# Reshaping a minibinder against a Runella thiol-specific antioxidant protein

A proline sitting just after a cysteine, at the start of a target helix, is the landmark of this site. The target is an alkyl hydroperoxide reductase subunit C/thiol-specific antioxidant domain-containing protein from Runella, and the binder is a helical protein of 65 residues. All structures and binding effects here are computed predictions, not experimental measurements.

Target sequence: MVWSKLVLFMSFYLCGLAAHSQGRLFVFYDTECPICQKTTKRLQEMYDKYGQNVAFTAVFSTKSLKKSEIKAFAKEYQFTLPYVIDRKHKLVKRYDARTTPEVVLLNAQDQEVYRGAVDNQFFGLGKYRPKTTEFYLQNALEALTSGKAISPTRTEPVGCLINRRKSD

Starting binder: DDEEDFERFLRQVENTDEPMLMVALMDNPGLSPEEAMKKYRASKGFKDFDDFFEYKLRRWRRSLQ

A model of the two together, with the target as the first chain:
């Protein structure tokens, strides 16, 4: 009885100390972007699978965005990722994010190991695939968490332009 | 300046046309681009393009506060 409680207690502490130890993912996002809206289910599935090993942060950079609008988006699209509102574009500028959705994956040493699109479902004016054939972010997350090399390390994001204000 | 900011807003609205069309066509296969966009705007609660533009304009004006 006492011995088994001690083992459970130690397991709980070790699990908590290992949380998010393999990297960080910034997801540049917008509640009004049609491609973000369409992408949310797949992004949520990746968060559910990898979120214990990799710290996910959605980055909302629209200056006028209200927290209530993010809460409404979260309810409508079953979005539960942790998020920040980057009103001064600090993260947008640090990572030179141009598009929503656009992702930046960092390893445990804060080195960028992947950036670009979530997948290849959208790839040009009026062009989309009925079925996604390249799972860039999911493959990058699997490779990172398995200690394997990530390929490709960069893709071109397709989505909505981030409005980077001159006077921020 | 205010003119430059408004022109940037207009470009941003124009730049959302491609993402909107991509999703509209994906959600409404077999419809023309015009009809797919009409259905897309309706699915988001907009009566027409003018209603959508007024919504975007209101949000932009909030960003100037």
């Amino acid at each position: 009885m006492v011995w088994s409680k001690l083992v459970l207690f130690m397991s709980f502490y070790l699990c908590g100390l290992a949380a998010h130890s393999q990297g960080r993912l910034f997801v540049f996002y917008d509640t009004e972007c049609p491609i973000c809206q369409k992408t949310t289910k797949r992004l949520q599935e990746m968060y559910d699978k990898y979120g214990q090993n990799v710290a996910f942060t959605a980055v909302f950079s629209t200056k006028s965005l209200k927290k209530s609008e993010i809460k409404a988006f979260a309810k409508e699209y079953q979005f539960t990722l942790p998020y920040v509102i980057d009103r001064k574009h600090k993260l947008v500028k640090r990572y030179d994010a141009r598009t929503t959705p656009e992702v930046v994956l960092l390893n445990a040493q804060d080195q960028e190991v992947y950036r670009g699109a979530v997948d290849n479902q959208f790839f040009g004016l009026g062009k989309y695939r009925p079925k996604t054939t390249e799972f860039y972010l999911q493959n990058a997350l699997e490779a990172l968490t398995s200690g394997k090399a990530i390929s490709p390390t960069r893709t071109e994001p397709v989505g909505c332009l981030i409005n980077r204000r001159k006077s921020d | 300046d205010d003119e430059e900011d408004f022109e940037r807003f207009l470009r941003q609205v124009e730049n959302t046309d491609e993402p909107m069309l991509m999703v509209a066509l994906m959600d409404n296969p077999g419809l023309s681009p015009e009809e797919a966009m009409k259905k897309y705007r309706a699915s988001k609660g907009f009566k027409d393009f003018d209603d959508f533009f007024e919504y975007k304009l209101r949000r932009w004006r909030r960003s100037l506060q």

Each mutant is built on and compared with the reference, the best design so far, which is initially the starting binder. All swaps are in the binder.

## 1. P19K/M26P

In the binder's first helix, Pro19 rests on target Pro34, Ile35, Gly159 and Cys160, and Met26 on target Gln121, Phe122 and Tyr128. Should P19K/M26P be adopted, the target is predicted to be held far more tightly. This mutant becomes the reference.

Lys19 keeps the same partners, Pro26 retains only Tyr128, and binder Asn15 gains a hydrogen bond to the target's Gly159 backbone. Removing a mid-helix proline may help this stretch settle, although another proline arrives downstream and neither swap can be credited alone.

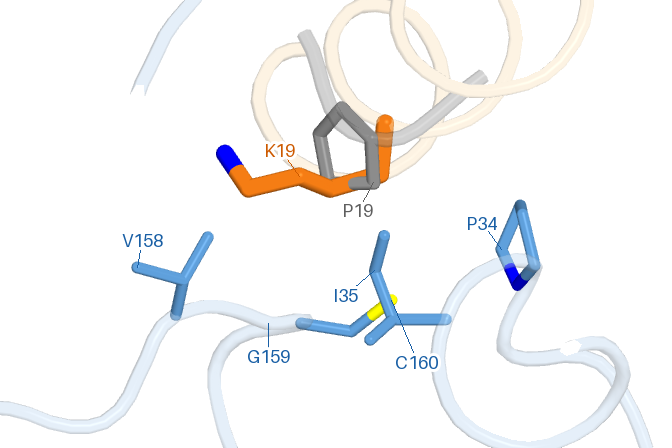
P19K, with the old side chain gray, the new one orange, and target Pro34, Ile35, Gly159 and Cys160 blue. Throughout, dashed lines are the polar contacts of just the one model drawn; a bond that most other predictions lack is treated as absent in the text.

## 2. T16M/K19I

Binder Thr16 only grazes target Glu32, Pro34 and Cys160, while Lys19 lies against target Pro34, Ile35, Gly159 and Cys160. Probably, by the prediction, T16M/K19I leaves the binder gripping more tightly, and both swaps are carried forward.

Met16 now presses on Cys160, Ile19 keeps the lysine's partners, and binder Tyr40 meets target Pro34. Hydrophobic side chains plausibly suit this largely nonpolar patch, though their separate shares are unknown.

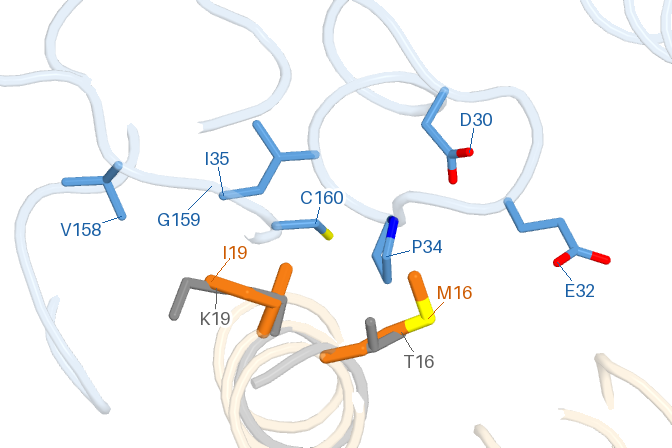
K19I and T16M beside target Glu32, Pro34, Ile35, Gly159 and Cys160.

## 3. M22K/Y55R

Binder Met22 nestles among target Phe122, Gly124, Leu125 and Val158. In the third helix, Tyr55 leans on target Glu32 and hydrogen-bonds to it. The M22K/Y55R mutant, set against the reference, is a far weaker binder in the model and is dropped.

Lys22 bonds to the Phe122 backbone but keeps its packing only with Val158, while Arg55 forms a salt bridge with Glu32. Putting a charge in a greasy hollow is a likely cost, though losing the tyrosine may also matter.

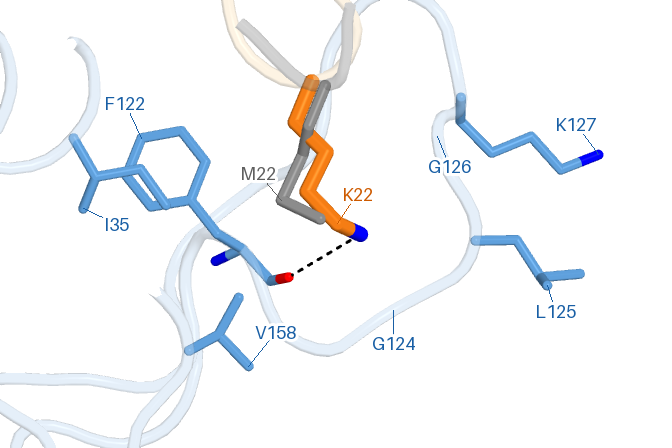
M22K among target Phe122, Gly124, Leu125 and Val158.

## 4. F6Y/E18Q

Binder Phe6 has no lasting contact with the target, and Glu18 lies against target Leu125. With F6Y/E18Q adopted, the target is expected to be held about equally tightly, so the reference stands.

Tyr6 stays off the interface and Gln18 still touches Leu125. That contact probably depends more on side-chain shape than on charge.

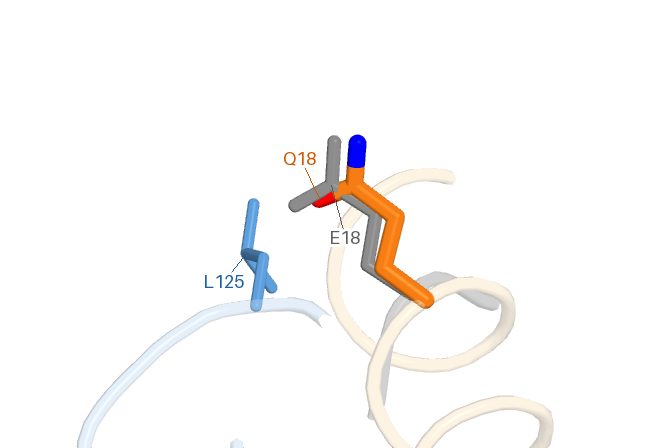
E18Q next to target Leu125.

## 5. F9T/N15W

Binder Phe9 brushes target Asn163. Binder Asn15 hydrogen-bonds to the backbone of target Gly159 and Leu161 and sits against Cys160 and Leu161. F9T/N15W probably leaves the binder with lower predicted affinity, and it is not kept.

Thr9 gains a hydrogen bond to Asn163. Trp15 keeps the bond to Gly159, but both it and binder Gln12 lack the earlier bonds to the Leu161 backbone. A bulky indole may fit this loop less well than a small amide, although the effect of Thr9 cannot be separated.

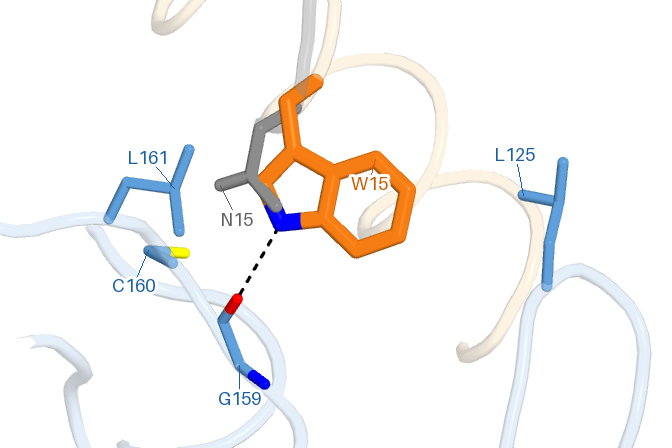
N15W against target Leu125, Gly159, Cys160 and Leu161.

## 6. L25F/R62E

Binder Leu25 skims target Gly126, and binder Arg62 sits near the similarly charged target Lys66. Set against the reference, L25F/R62E is computed to be a roughly equivalent binder and is left aside.

Phe25 finds no stable partner, Glu62 lightly meets target Ser64, and binder Arg59 bonds to that serine's backbone. Removing the repulsion brings no clear benefit, perhaps because water already screens it.

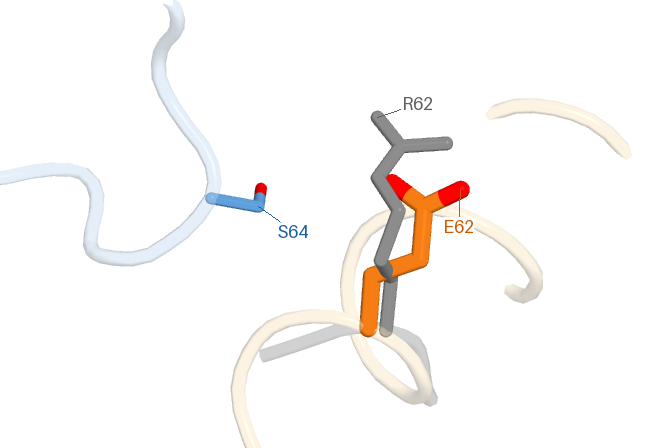
R62E near target Ser64.

## 7. F9H/R11W

Binder Phe9 and Arg11 make only glancing contact with target Asn163 and Leu161, respectively. Should F9H/R11W be adopted, the modelled hold on the target will be much the same. The reference is unchanged.

Trp11 settles on Leu161, His9 remains marginal, and binder Asp5 and Arg8 gain hydrogen bonds to Asn163. These added contacts do not explain the flat result.

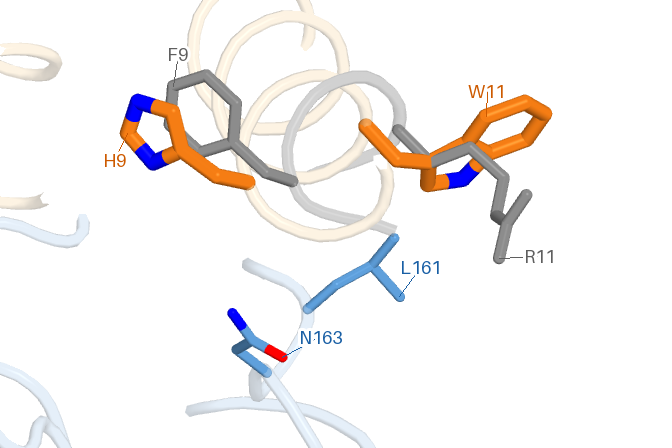
R11W and F9H with target Leu161 and Asn163.

## 8. R8A/L25M

Binder Arg8 runs along target Arg164 and Arg165 and bonds to the Arg164 backbone, while Leu25 just reaches target Gly126. R8A/L25M is expected to leave the binder attached about as tightly as before, and is not carried forward.

Ala8 has only a faint contact with target Asn163, and Met25 has none that persists. The arginine's interactions with this loop therefore appear dispensable.

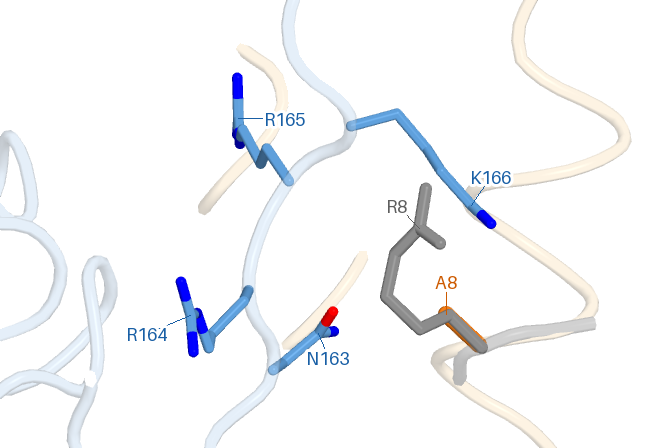
R8A beside target Asn163, Arg164, Arg165 and Lys166.

## 9. R8K/L64E

Binder Arg8 again starts against target Arg164 and Arg165, and Leu64, late in the third helix, grazes Arg165. The R8K/L64E mutant is a predicted near match for the reference, which stays in place.

Lys8 preserves the bond to the Arg164 backbone, and Glu64 forms a salt bridge with Arg165. A peripheral charge pair may gain little over the same charges surrounded by water.

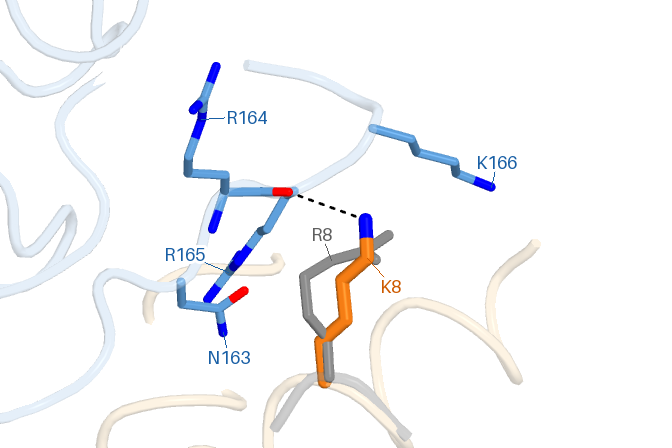
R8K beside target Asn163, Arg164, Arg165 and Lys166.

## 10. E18W/K44S

Binder Glu18 touches target Leu125, and Lys44 in the second helix hydrogen-bonds to target Gln37. Should E18W/K44S be adopted, the target is predicted to be held far more weakly. Both swaps are discarded.

The mutant cannot be placed reliably on the target, so its contacts offer no explanation. Tryptophan might crowd Leu125, or serine might be too short to reach Gln37, but both ideas are conjecture.

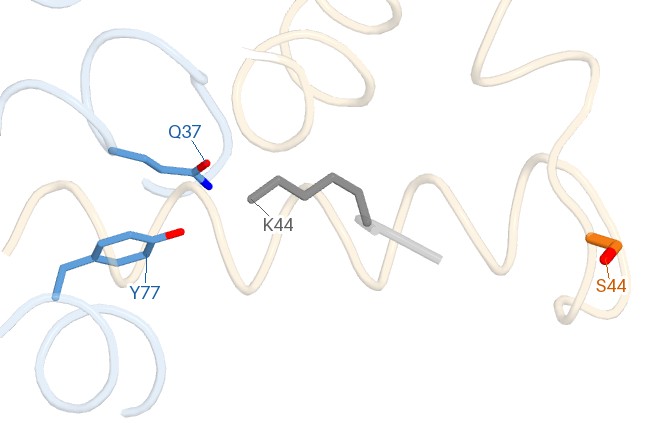
K44S near target Gln37 and Tyr77, with the mutant superimposed on the reference's pose.

## 11. Q12I/P26M

Binder Gln12 bonds to the target's Leu161 backbone and lies against Asn163, while binder Pro26 touches target Tyr128. Probably, Q12I/P26M leaves the binder with higher computed affinity, and it becomes the reference.

Ile12 gives up the hydrogen bond but stays on Asn163. The restored Met26 spans target Lys38, Phe122 and Tyr128, and binder Met22 shifts from target Gly124 toward Gly126 and Tyr128. Fuller coverage of the aromatic patch is a plausible reason. If so, the first mutant may have improved despite its Pro26, though neither comparison isolates that position.

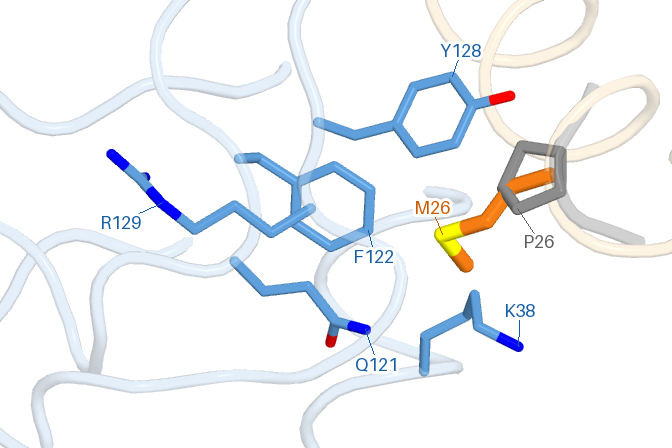
P26M among target Lys38, Gln121, Phe122 and Tyr128.

## 12. N15D/M20E

Binder Asn15 bonds to the backbone of target Gly159 and Leu161, and Met20 covers target Pro34. Set against the reference, N15D/M20E is a far weaker binder by prediction and is rejected.

Asp15 still touches Leu161 but loses both bonds. Glu20 stays on Pro34, while binder Tyr40 leaves it. Aspartate lacks the amide that donates hydrogen bonds, and glutamate brings charge to a nonpolar ring, so either swap could be responsible.

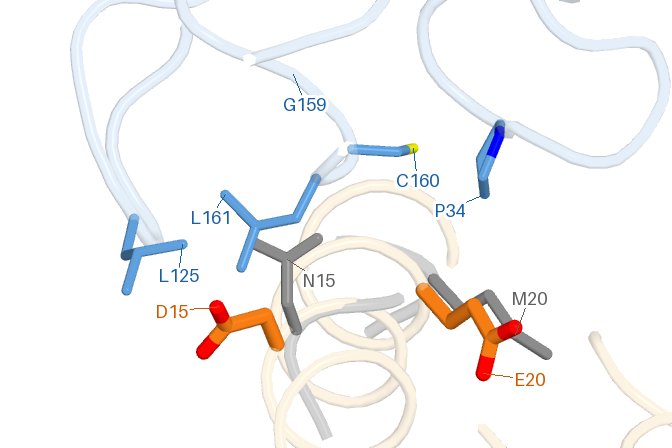
N15D and M20E with target Pro34, Gly159, Cys160 and Leu161.

## 13. I12Q/I19L

Binder Ile12 rests on target Asn163, and Ile19 sits among target Pro34, Ile35, Leu125, Gly159 and Cys160. With I12Q/I19L adopted, the target is expected to be held about as firmly. The reference remains.

Gln12 recovers its bond to the target's Leu161 backbone, and Leu19 keeps every partner except Pro34. The patch seems to accept either branched hydrophobic side chain.

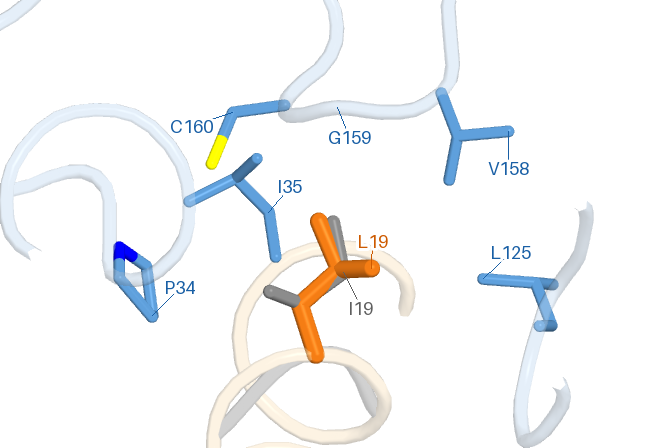
I19L among target Pro34, Ile35, Leu125, Gly159 and Cys160.

## 14. I12V/R62D

Binder Ile12 contacts target Asn163, and Arg62 remains close to target Lys66. I12V/R62D probably leaves modelled binding about where it is, and neither swap is kept.

Val12 still reaches Asn163, while Asp62 only brushes target Ser64. A smaller residue apparently suffices at position 12, and charge reversal at 62 again shows no advantage.

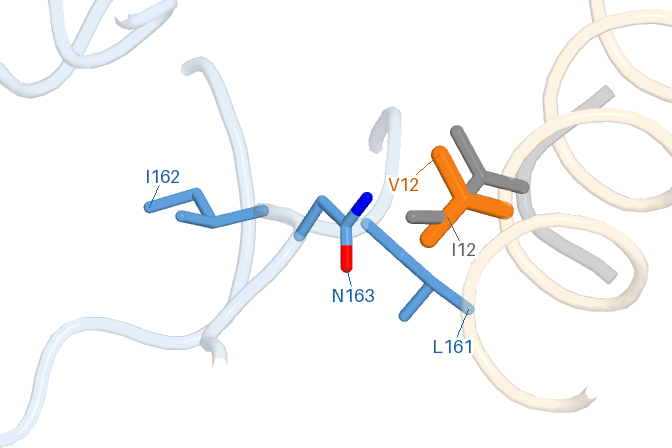
I12V beside target Leu161, Ile162 and Asn163.

## 15. I12Q/F52W

Binder Ile12 lies on target Asn163, while Phe52 in the third helix has no regular target partner. The I12Q/F52W mutant, compared with the reference, is predicted to be an essentially equivalent binder and does not replace it.

Gln12 bonds to the target's Leu161 backbone, and Trp52 stays clear of the interface. This nearly isolates position 12, suggesting that Met26 supplies most of the gain in mutant 11.

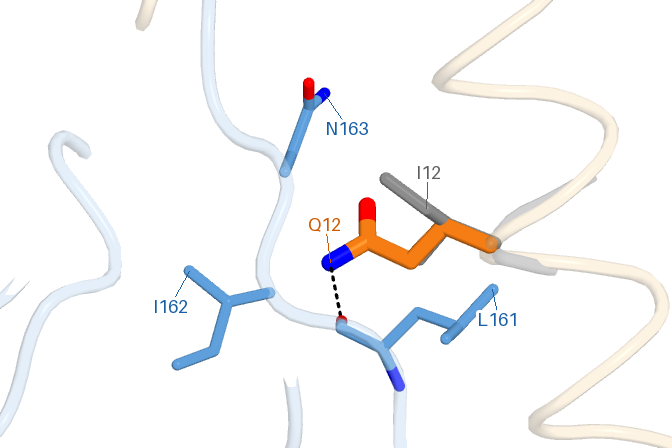
I12Q beside target Leu161, Ile162 and Asn163.

## 16. M26F/R62E

Binder Met26 lies across target Lys38, Phe122 and Tyr128, and Arg62 neighbors target Lys66. Should M26F/R62E be adopted, the computed grip will be about the same, so the reference holds.

Phe26 keeps those partners and adds target Gln121 and Pro130, while Glu62 skims target Ser64. Methionine may already cover the useful part of this surface, leaving little for a ring to add.

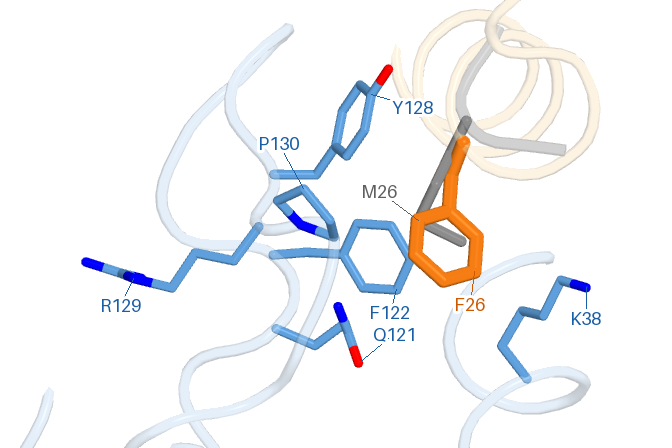
M26F against target Lys38, Gln121, Phe122, Tyr128 and Pro130.

## 17. I19L/Q65W

Binder Ile19 occupies the patch around target Ile35 and Cys160, and the terminal Gln65 grazes target Lys63. I19L/Q65W is predicted to leave the binder holding on about as tightly, and is set aside.

Leu19 again loses target Pro34, and Trp65 makes no lasting contact. Binder Asn15 also loses its bond to target Gly159, which suggests that this bond is not essential by itself.

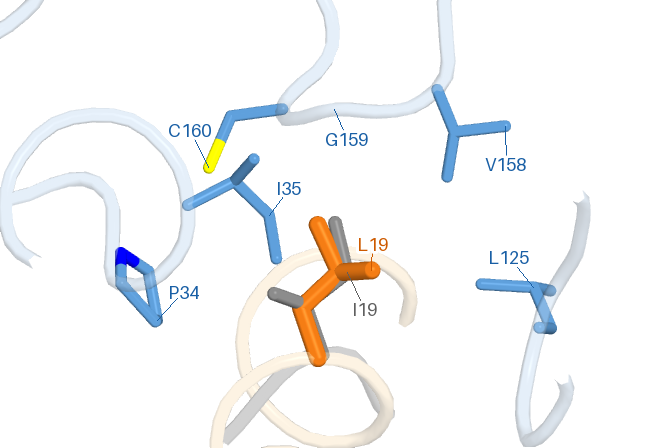
I19L with target Pro34, Ile35, Leu125, Val158 and Cys160.

## 18. R8L/I12S

Binder Arg8 now only skirts the target loop from Asn163 to Lys166, and Ile12 leans on Asn163. Set against the reference, R8L/I12S is a comparable binder in the model and is not adopted.

Both new side chains touch the loop lightly, while binder Glu4 and Asp5 pick up contacts around target Arg165 and Lys166. These may compensate, or positions 8 and 12 may simply contribute little.

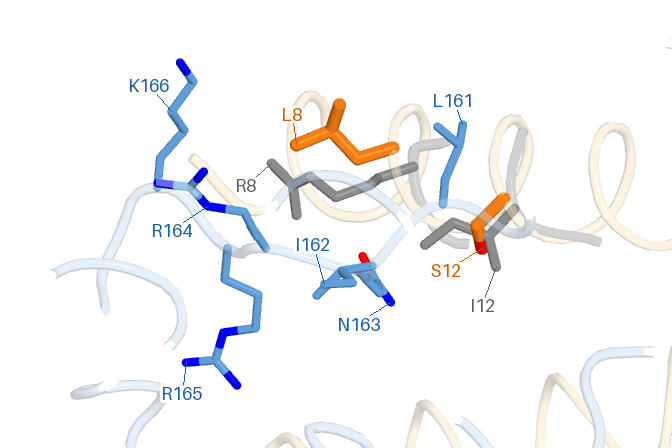
R8L and I12S along the target loop from Leu161 to Lys166.

## The resulting design and what the target wants

The best design overall is mutant 11: DDEEDFERFLRIVENMDEIMLMVALMDNPGLSPEEAMKKYRASKGFKDFDDFFEYKLRRWRRSLQ

It differs from the start by Q12I/T16M/P19I, with Met26 restored. Its predicted binding is far stronger than the starting binder's, and its interface is modelled with confidence.

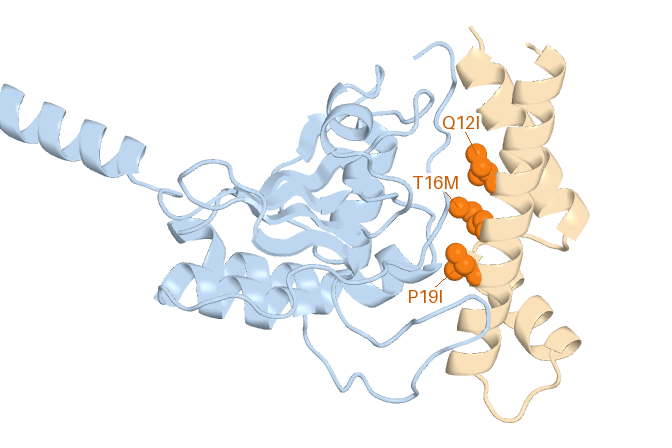
The final complex, with the target pale blue, the binder pale orange, and side chains that differ from the start as orange spheres.

The predictions favor a hydrophobic face on the binder's first helix. Binder Met16, Ile19, Met20 and Val23 surround target Pro34, helped by binder Tyr40, while binder Met22 and Met26 cover target Phe122 and Tyr128. Leucine appears acceptable at position 19 and phenylalanine at 26, whereas proline is absent from both positions in the best design.

Around that core, the favored design keeps a small neutral amide at binder position 15 for the backbone of target Gly159 and Leu161. Binder Lys44 bonds to target Gln37 and Tyr77, and binder Tyr55 to target Glu32. Salt bridges from binder Asp27, Lys56 and Arg59 are present but untested. Binder positions 8, 12, 25 and 62 tolerate varied side chains, and extra peripheral contacts bring no clear gain.

The predictions disfavor mutants that put charge at binder positions 15, 20 or 22, put tryptophan at 15 or 18, or replace Lys44 or Tyr55. Because these swaps come in pairs, each warning is provisional, but together they favor keeping the core nonpolar and its bordering hydrogen bonds intact.